The site on this Frankiaceae acetyltransferase posed a problem of mixed charge: acidic side chains lay close to arginines, interspersed with nonpolar residues and exposed loop backbone. A helical minibinder of 72 residues was edited against this surface, and each variant was compared with the parent, the best design up to that point. No binder was made or assayed; all structures and outcomes were computed.

Target sequence: MRVTALSDLDPSQVSSVERIYLEAFPAGERMPFEEIVRDVNEGVRIAYVALDEGTALGFASAYVLRSVRMFYLEYLAIDERYRGGGFGGELWYHICTDARHHRGVTAIVLEVEDPNEPDIDPGTTAARRRRICFYENRGARRLPTVNFRVPLLQGDGEQPMLLMWAPATQPDPPTGDELTNLVRALYEEGYDLPPDHPLVIATAGK

Starting binder sequence: MTEEEKEERRELYREIKRILIELIDKLWKLYKKLAKENGASKEEIEEAKREFRRLKRKVRFFFDELEEAEEE

Predicted complex (target, then binder):
């Protein structure tokens, strides 16, 4: 397996990546794939494609939260047919190496769904725990956020989330004001929320 | 140029970026209001919201690149 840029793929490989993306992320939880492609072509988002003998088997996308110099990993997925072969771990380690050596960032951050959220079925709980365990087994850890919520991609609602962190150049996780600054950066730079948005105001007030 | 002059230029880029982001946020609020009054669908409003967010990302990227260029 090797990891390459989305821009280096032929059209059939791009179509395979799109299928992986659409199958891995429900429509209400993802942006249109063509917007990711445009952002990558314009240099504002970074996409990683896992290839094995020319076959696309995985996809990730990320960008830098510049105010805190952290790499926000927004999507990571392996084609269901290739799961359990260690390809997810290889893709993750490539991203960590890229973050440390080429992006000048202190850390990688990502959101995961809370397995303890009320009124979810046991299958969803198990899937959420497996995702957290995947990252914890590979050097990430949960940040001690309290009642962390993010805006829905469609509409005006919010949903609870957990934050995870992995080191790049900085060995220690953010605490206190550093954690508050990370949450503000996620809202303003990650979710493009204006400074007067209730989530941003609540963060700034702390 | 001196380091002081370089830092002044970086500060100007950050200020221009902030002003443009504020303008885009204000334009989005006005556009959303007008679109709803003119009967735009929920899907049309969500698509427009994504395009305004995309415009903000482009502004941040552009001025962040200019600021980095002043570090040399």
């Amino acid at each position: 397996m090797r990891v390459t840029a989305l821009s280096d793929l032929d059209p059939s490989q791009v179509s395979s990546v799109e299928r992986i993306y659409l199958e891995a992320f429900p429509a209400g939880e993802r942006m249109p794939f063509e917007e990711i492609v445009r952002d990558v072509n314009e240099g504002v988002r970074i996409a990683y494609v896992a290839l094995d003998e020319g076959t696309a088997l995985g996809f990730a996308s990320a960008y830098v939260l510049r105010s805190v110099r952290m790499f926000y990993l927004e999507y990571l997925a392996i084609d269901e047919r290739y799961r359990g072969g260690g390809f997810g771990g290889e893709l993750w380690y490539h991203i960590c190496t890229d973050a440390r050596h080429h992006r000048g960032v202190t850390a990688i951050v990502l959101e995961v769904e809370d397995p303890n959220e009320p009124d979810i079925d046991p299958g969803t709980t198990a899937a959420r725990r497996r995702r957290i365990c995947f990252y914890e087994n590979r050097g990430a850890r949960r940040l001690p956020t309290v009642n962390f919520r993010v805006p829905l991609l469609q509409g005006d609602g919010e949903q609870p989330m957990l934050l995870m962190w992995a080191p790049a150049t900085q060995p220690d996780p953010p605490t206190g004001d550093e954690l508050t600054n990370l949450v503000r950066a996620l809202y303003e730079e990650g979710y493009d929320l204006p400074p007067d948005h209730p989530l941003v105001i609540a963060t700034a007030g702390k | 140029m001196t380091e002081e002059e370089k830092e002044e230029r970086r500060e100007l880029y950050r200020e221009i970026k902030r002003i443009l982001i504020e303008l885009i946020d204000k334009l989005w609020k006005l556009y959303k209001k007008l679109a709803k009054e003119n009967g735009a669908s929920k899907e049309e409003i969500e698509e427009a919201k994504r395009e305004f967010r995309r415009l903000k990302r482009k502004v941040r990227f552009f001025f962040d690149e200019l600021e980095e260029a002043e570090e040399e």

The first variant was K29R+R50W+E68D. Binder Lys29, Arg50 and Glu68 had formed salt bridges with target Asp196, Glu35 and Arg66, respectively. Predicted affinity rose sharply, and this variant became the parent. Trp50 lay against target Met31, Pro32, Glu35 and Leu153, Arg29 kept its bridge, and Asp68 paired with target Arg66 and Arg69. The broad indole ring probably suited the largely nonpolar patch, although no edit could be credited alone.

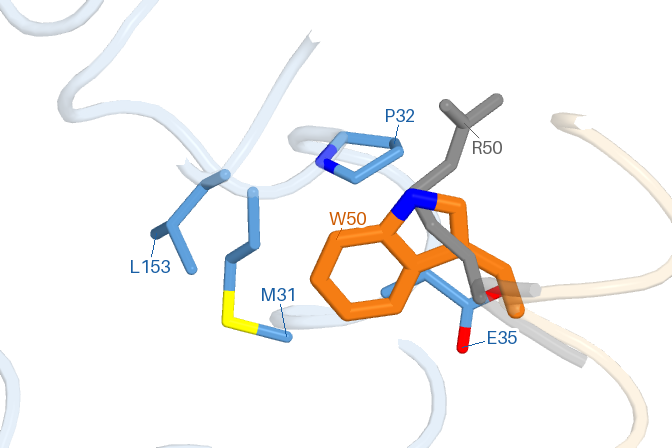
R50W beside target Met31, Pro32, Glu35 and Leu153, with the old side chain gray, the new one orange and target residues blue. Dashes in these pictures mark polar contacts in a single prediction; the text goes by what most predictions agree on, which may be fewer bonds.

K58L+D64F replaced binder Lys58, which paired with target Glu42, and Asp64, which rested on target Arg66. Modelled binding worsened. Leu58 still touched that glutamate, and Phe64 met target Arg66, Ser67 and Glu189, while binder Glu67 lost its bridge to the arginine. Nonpolar contact may have been a poor substitute for complementary charge.

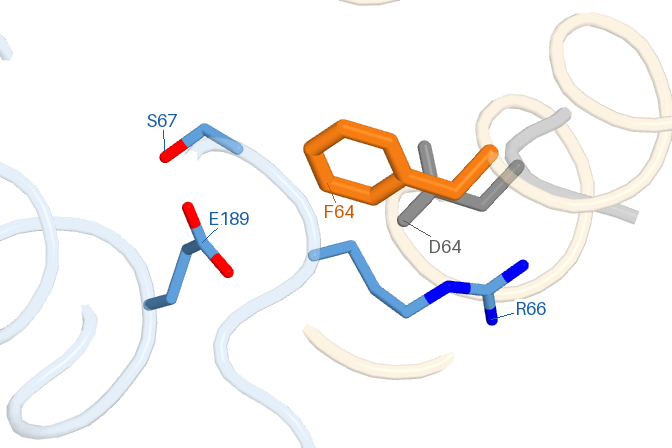
D64F with target Arg66, Ser67 and Glu189.

In R14K+F61H, binder Arg14 had made no lasting contact, whereas Phe61 had covered target Gly43 and Val44. The edits made essentially no difference to predicted complex formation. His61 retained only the valine contact, and binder Arg60 gained a hydrogen bond to target Tyr63. A smaller, more polar ring appeared to be tolerated, but the parent was kept.

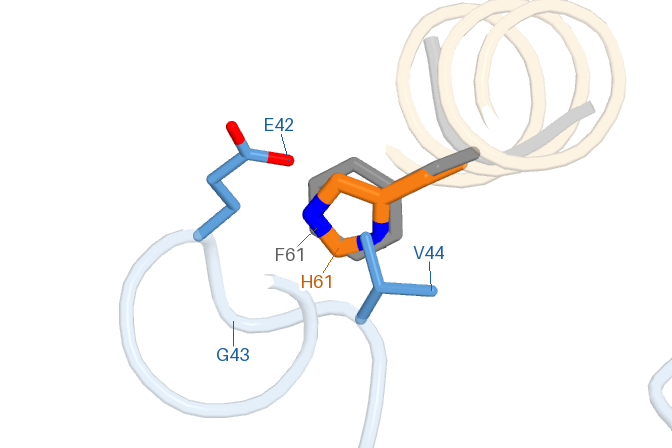
F61H with target Glu42, Gly43 and Val44.

K17R+D64F altered binder Lys17, which lay off the interface, and Asp64, the neighbor of target Arg66. The variant was expected to fall short of the parent in binding. Arg17 found no partner, and Phe64 leaned on target Arg66 and Glu189. Binder Glu65 replaced Glu67 in bridging to that arginine, and Phe61 left target Gly43, suggesting that the added ring disturbed its surroundings.

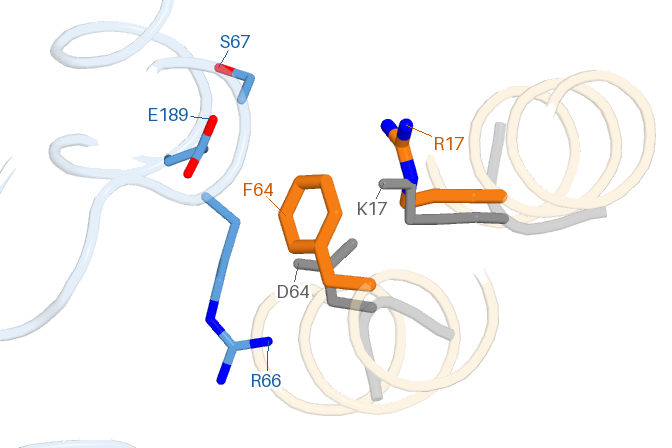
K17R+D64F, shown with target Arg66, Ser67 and Glu189.

R54L+L55A+F61H changed binder Arg54, which bridged to target Glu35 beside the like-charged Arg38; Leu55, which had no steady partner; and Phe61, on target Gly43 and Val44. Predicted affinity stayed about the same. Leu54 contacted target Arg38 and Glu42, and His61 kept the valine contact. Relief of repulsion may have balanced the lost salt bridge.

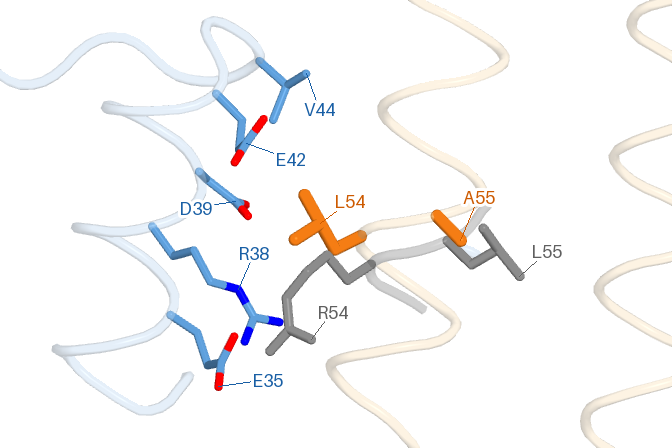
R54L+L55A with target Glu35, Arg38, Asp39, Glu42 and Val44.

R29L+E71K replaced two salt-bridging binder residues: Arg29, paired with target Asp196, and Glu71, paired with target Arg66. Computed binding weakened. Leu29 made no stable contact, and Lys71 placed a positive charge near target Arg66 and Arg69. Lost attraction, new repulsion or both could explain the decline.

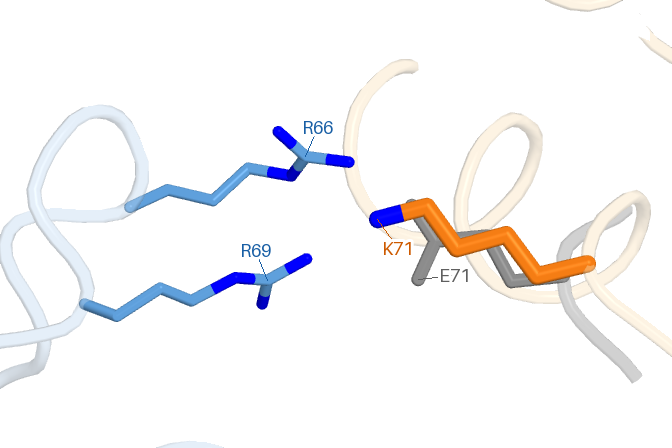
E71K with target Arg66 and Arg69.

E51A+D64F removed two binder carboxylates, Glu51 without a steady partner and Asp64 against target Arg66. The predicted consequence was neither a clear gain nor a loss. Phe64 touched target Arg66, Ser67 and Glu189 and added a backbone hydrogen bond to the arginine. That bond or E51A may have offset a cost of the ring, but the contacts did not settle why this result differed from the earlier D64F variants.

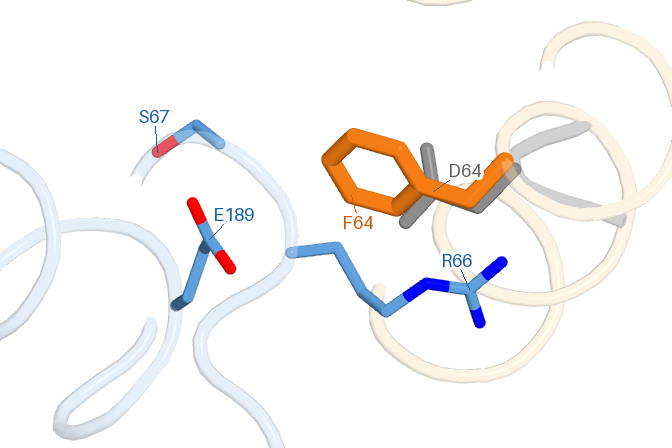
D64F beside target Arg66, Ser67 and Glu189.

Before K49I+R53Y+D64W, binder Lys49 hydrogen-bonded to the backbone of target Leu153. Arg53 did likewise with target Gly190 and Tyr191 while pairing with Asp192, and binder Asp64 touched target Arg66. The variant was expected to bind far less well than the parent. It could not be placed reliably on the target, so its contacts were unknown. Loss of the hydrogen-bonding cations was a plausible cause, as was the bulk of Trp64.

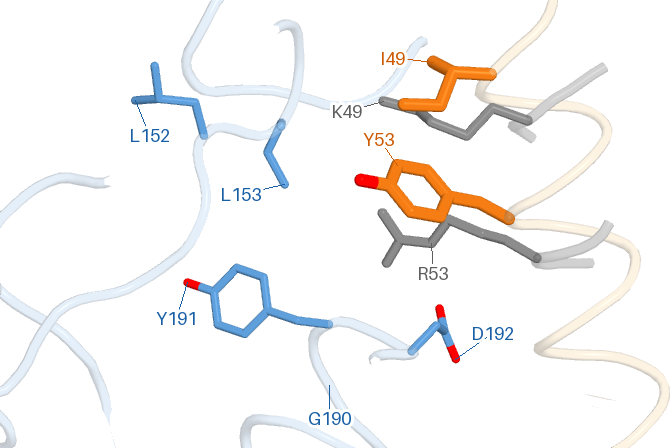
K49I+R53Y with target Leu152, Leu153, Gly190, Tyr191 and Asp192.

K56M+F62Y changed binder Lys56, which hydrogen-bonded to the backbone of target Asp192, and Phe62, which made no regular contact. Predicted affinity went down. Met56 stayed against the aspartate, Tyr62 remained unengaged, and binder Asp68 lost its bridge to target Arg69. The likeliest reason was that a methionine side chain cannot donate a hydrogen bond as lysine does.

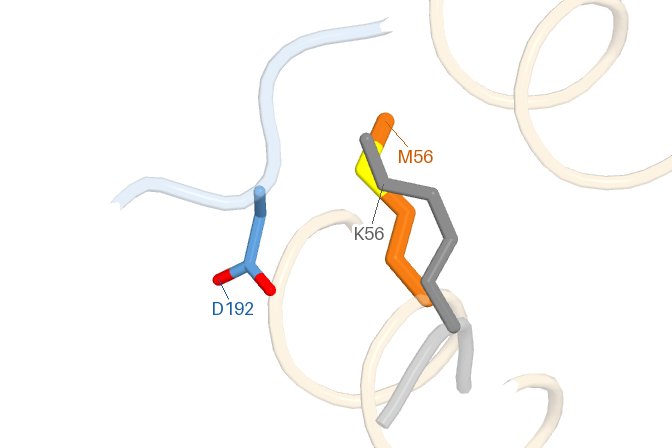
K56M with target Asp192.

W50I+F61T removed two binder rings, Trp50 from target Met31, Pro32, Glu35 and Leu153, and Phe61 from target Gly43 and Val44. Modelled binding deteriorated greatly, and no dependable arrangement of the complex emerged. The smaller, beta-branched replacements presumably covered less surface and may have suited the helix less well; their effects were not separated.

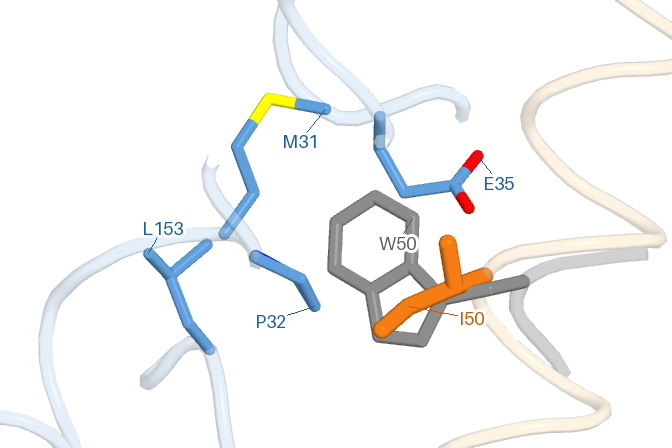
W50I with target Met31, Pro32, Glu35 and Leu153.

R53M+F61H+D64F changed binder Arg53, which held target Gly190, Tyr191 and Asp192, along with Phe61 on target Gly43 and Val44 and Asp64 on target Arg66. The result was a large predicted loss in complex formation. Met53 merely touched the aspartate, without hydrogen bonds or a salt bridge, while His61 and Phe64 sat much as in earlier variants. Because those two had each appeared in variants that matched the parent, R53M was the leading suspect.

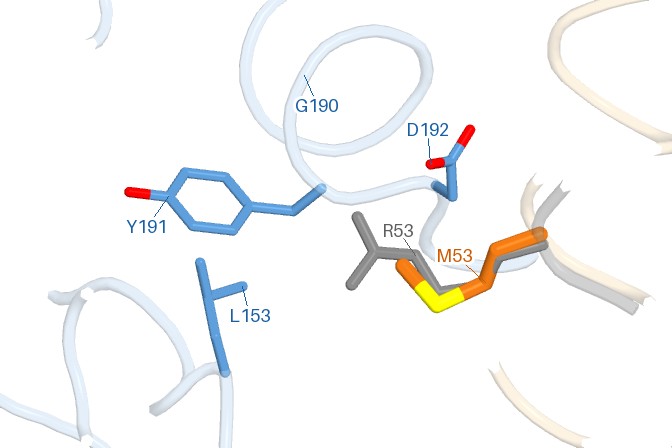
R53M with target Leu153, Gly190, Tyr191 and Asp192.

In I21L+F61H, binder Ile21 in the first helix had no persistent target contact, and Phe61 lay on target Gly43 and Val44. The variant was expected to surpass the parent in binding, and both edits were carried forward. Leu21 stayed off the interface and His61 touched only the valine, so the contacts did not explain the gain. Since F61H had brought no evident benefit in other combinations, leucine may have helped by stabilizing the binder's helices.

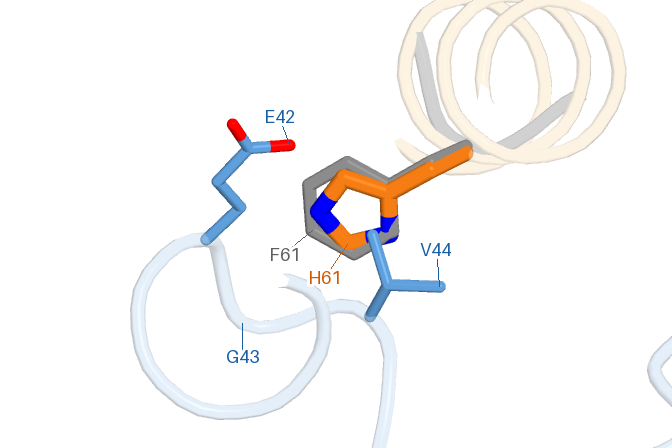
F61H beside target Glu42, Gly43 and Val44.

D25M+H61R+D68E was made on this new parent, in which Asp25 touched target Pro194, His61 touched target Val44, and Asp68 bridged to target Arg66 and Arg103. Predicted affinity fell steeply. Met25 kept the proline contact and Arg61 hydrogen-bonded to the backbone of target Glu42, but Glu68 only grazed the two arginines. Binder Arg53 also lost its hydrogen bond to target Tyr191. These losses may have outweighed the new bond.

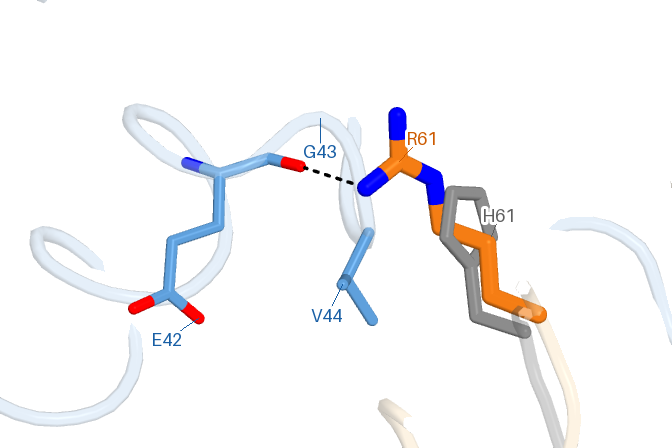
H61R with target Glu42, Gly43 and Val44.

E51I+F62Y involved binder Glu51 and Phe62, neither of which consistently reached the target. Computed binding held roughly steady, and the parent was retained. Neither new side chain engaged the target, which probably explained the tolerance, although binder Asp64 gained a salt bridge to target Arg66.

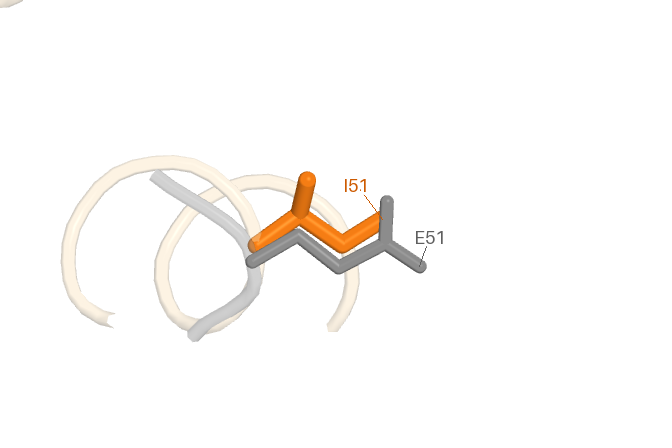
E51I, with no target residue near enough to be drawn.

R60N+H61M+D68Q replaced binder Arg60, which hydrogen-bonded to target Tyr63 and the Glu188 backbone, touched Glu189 and paired with Asp192. It also changed His61, on target Val44, and Asp68, bridged to target Arg66 and Arg103. Predicted complex formation suffered heavily. The binder shifted, and Asn60 only brushed target Arg66. Met61 met target Val44 and Arg66, and Gln68 hydrogen-bonded to target Arg103, but binder Lys49 and Trp50 both left target Leu153. Removing two charged anchors probably let the helix slip.

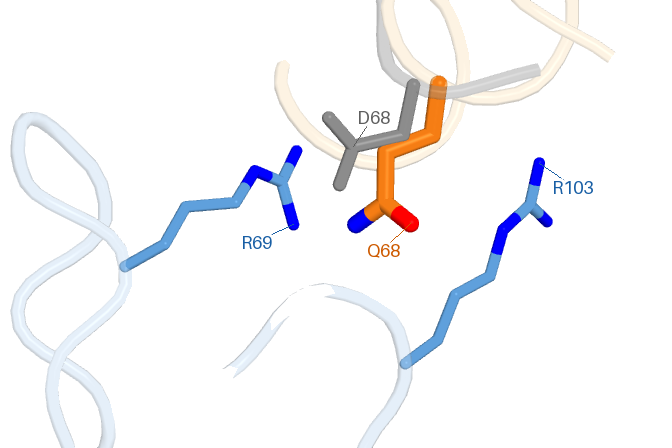
D68Q with target Arg69 and Arg103, the old binder superimposed on the new pose.

The best design overall was the I21L+F61H variant, which differed from the start by I21L+K29R+R50W+F61H+E68D. It was predicted to bind far better than the starting binder, through a confidently modelled interface.

Final binder sequence: MTEEEKEERRELYREIKRILLELIDKLWRLYKKLAKENGASKEEIEEAKWEFRRLKRKVRHFFDELEDAEEE

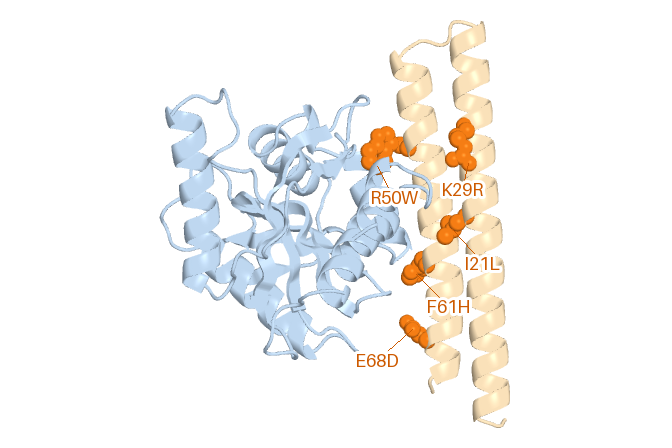
The whole final complex, with the target pale blue, the binder pale orange and side chains that differ from the start as orange spheres.

The predictions favored a second helix that matched the target patch by patch, although edits were always combined and individual roles remained inferences. Binder position 50 suited a large aromatic side chain over target Met31, Pro32 and Leu153. Binder Arg53, Lys56 and Arg60 supplied long, cationic hydrogen-bond donors for target Asp192 and the nearby backbone. Position 61 accepted histidine or phenylalanine against target Val44. Acidic residues at binder positions 68 and 71, preferably aspartate at 68, complemented target Arg66, Arg69 and Arg103, while a cation at binder position 29 met target Asp196.

Binder positions 51 and 54 appeared more permissive. The predictions disfavored variants that shrank Trp50, put neutral side chains at 53, 56 or 60, or neutralized or reversed the acids facing the target's arginines. An aromatic residue at binder position 64 never featured in an improved variant, even where it touched more of the target.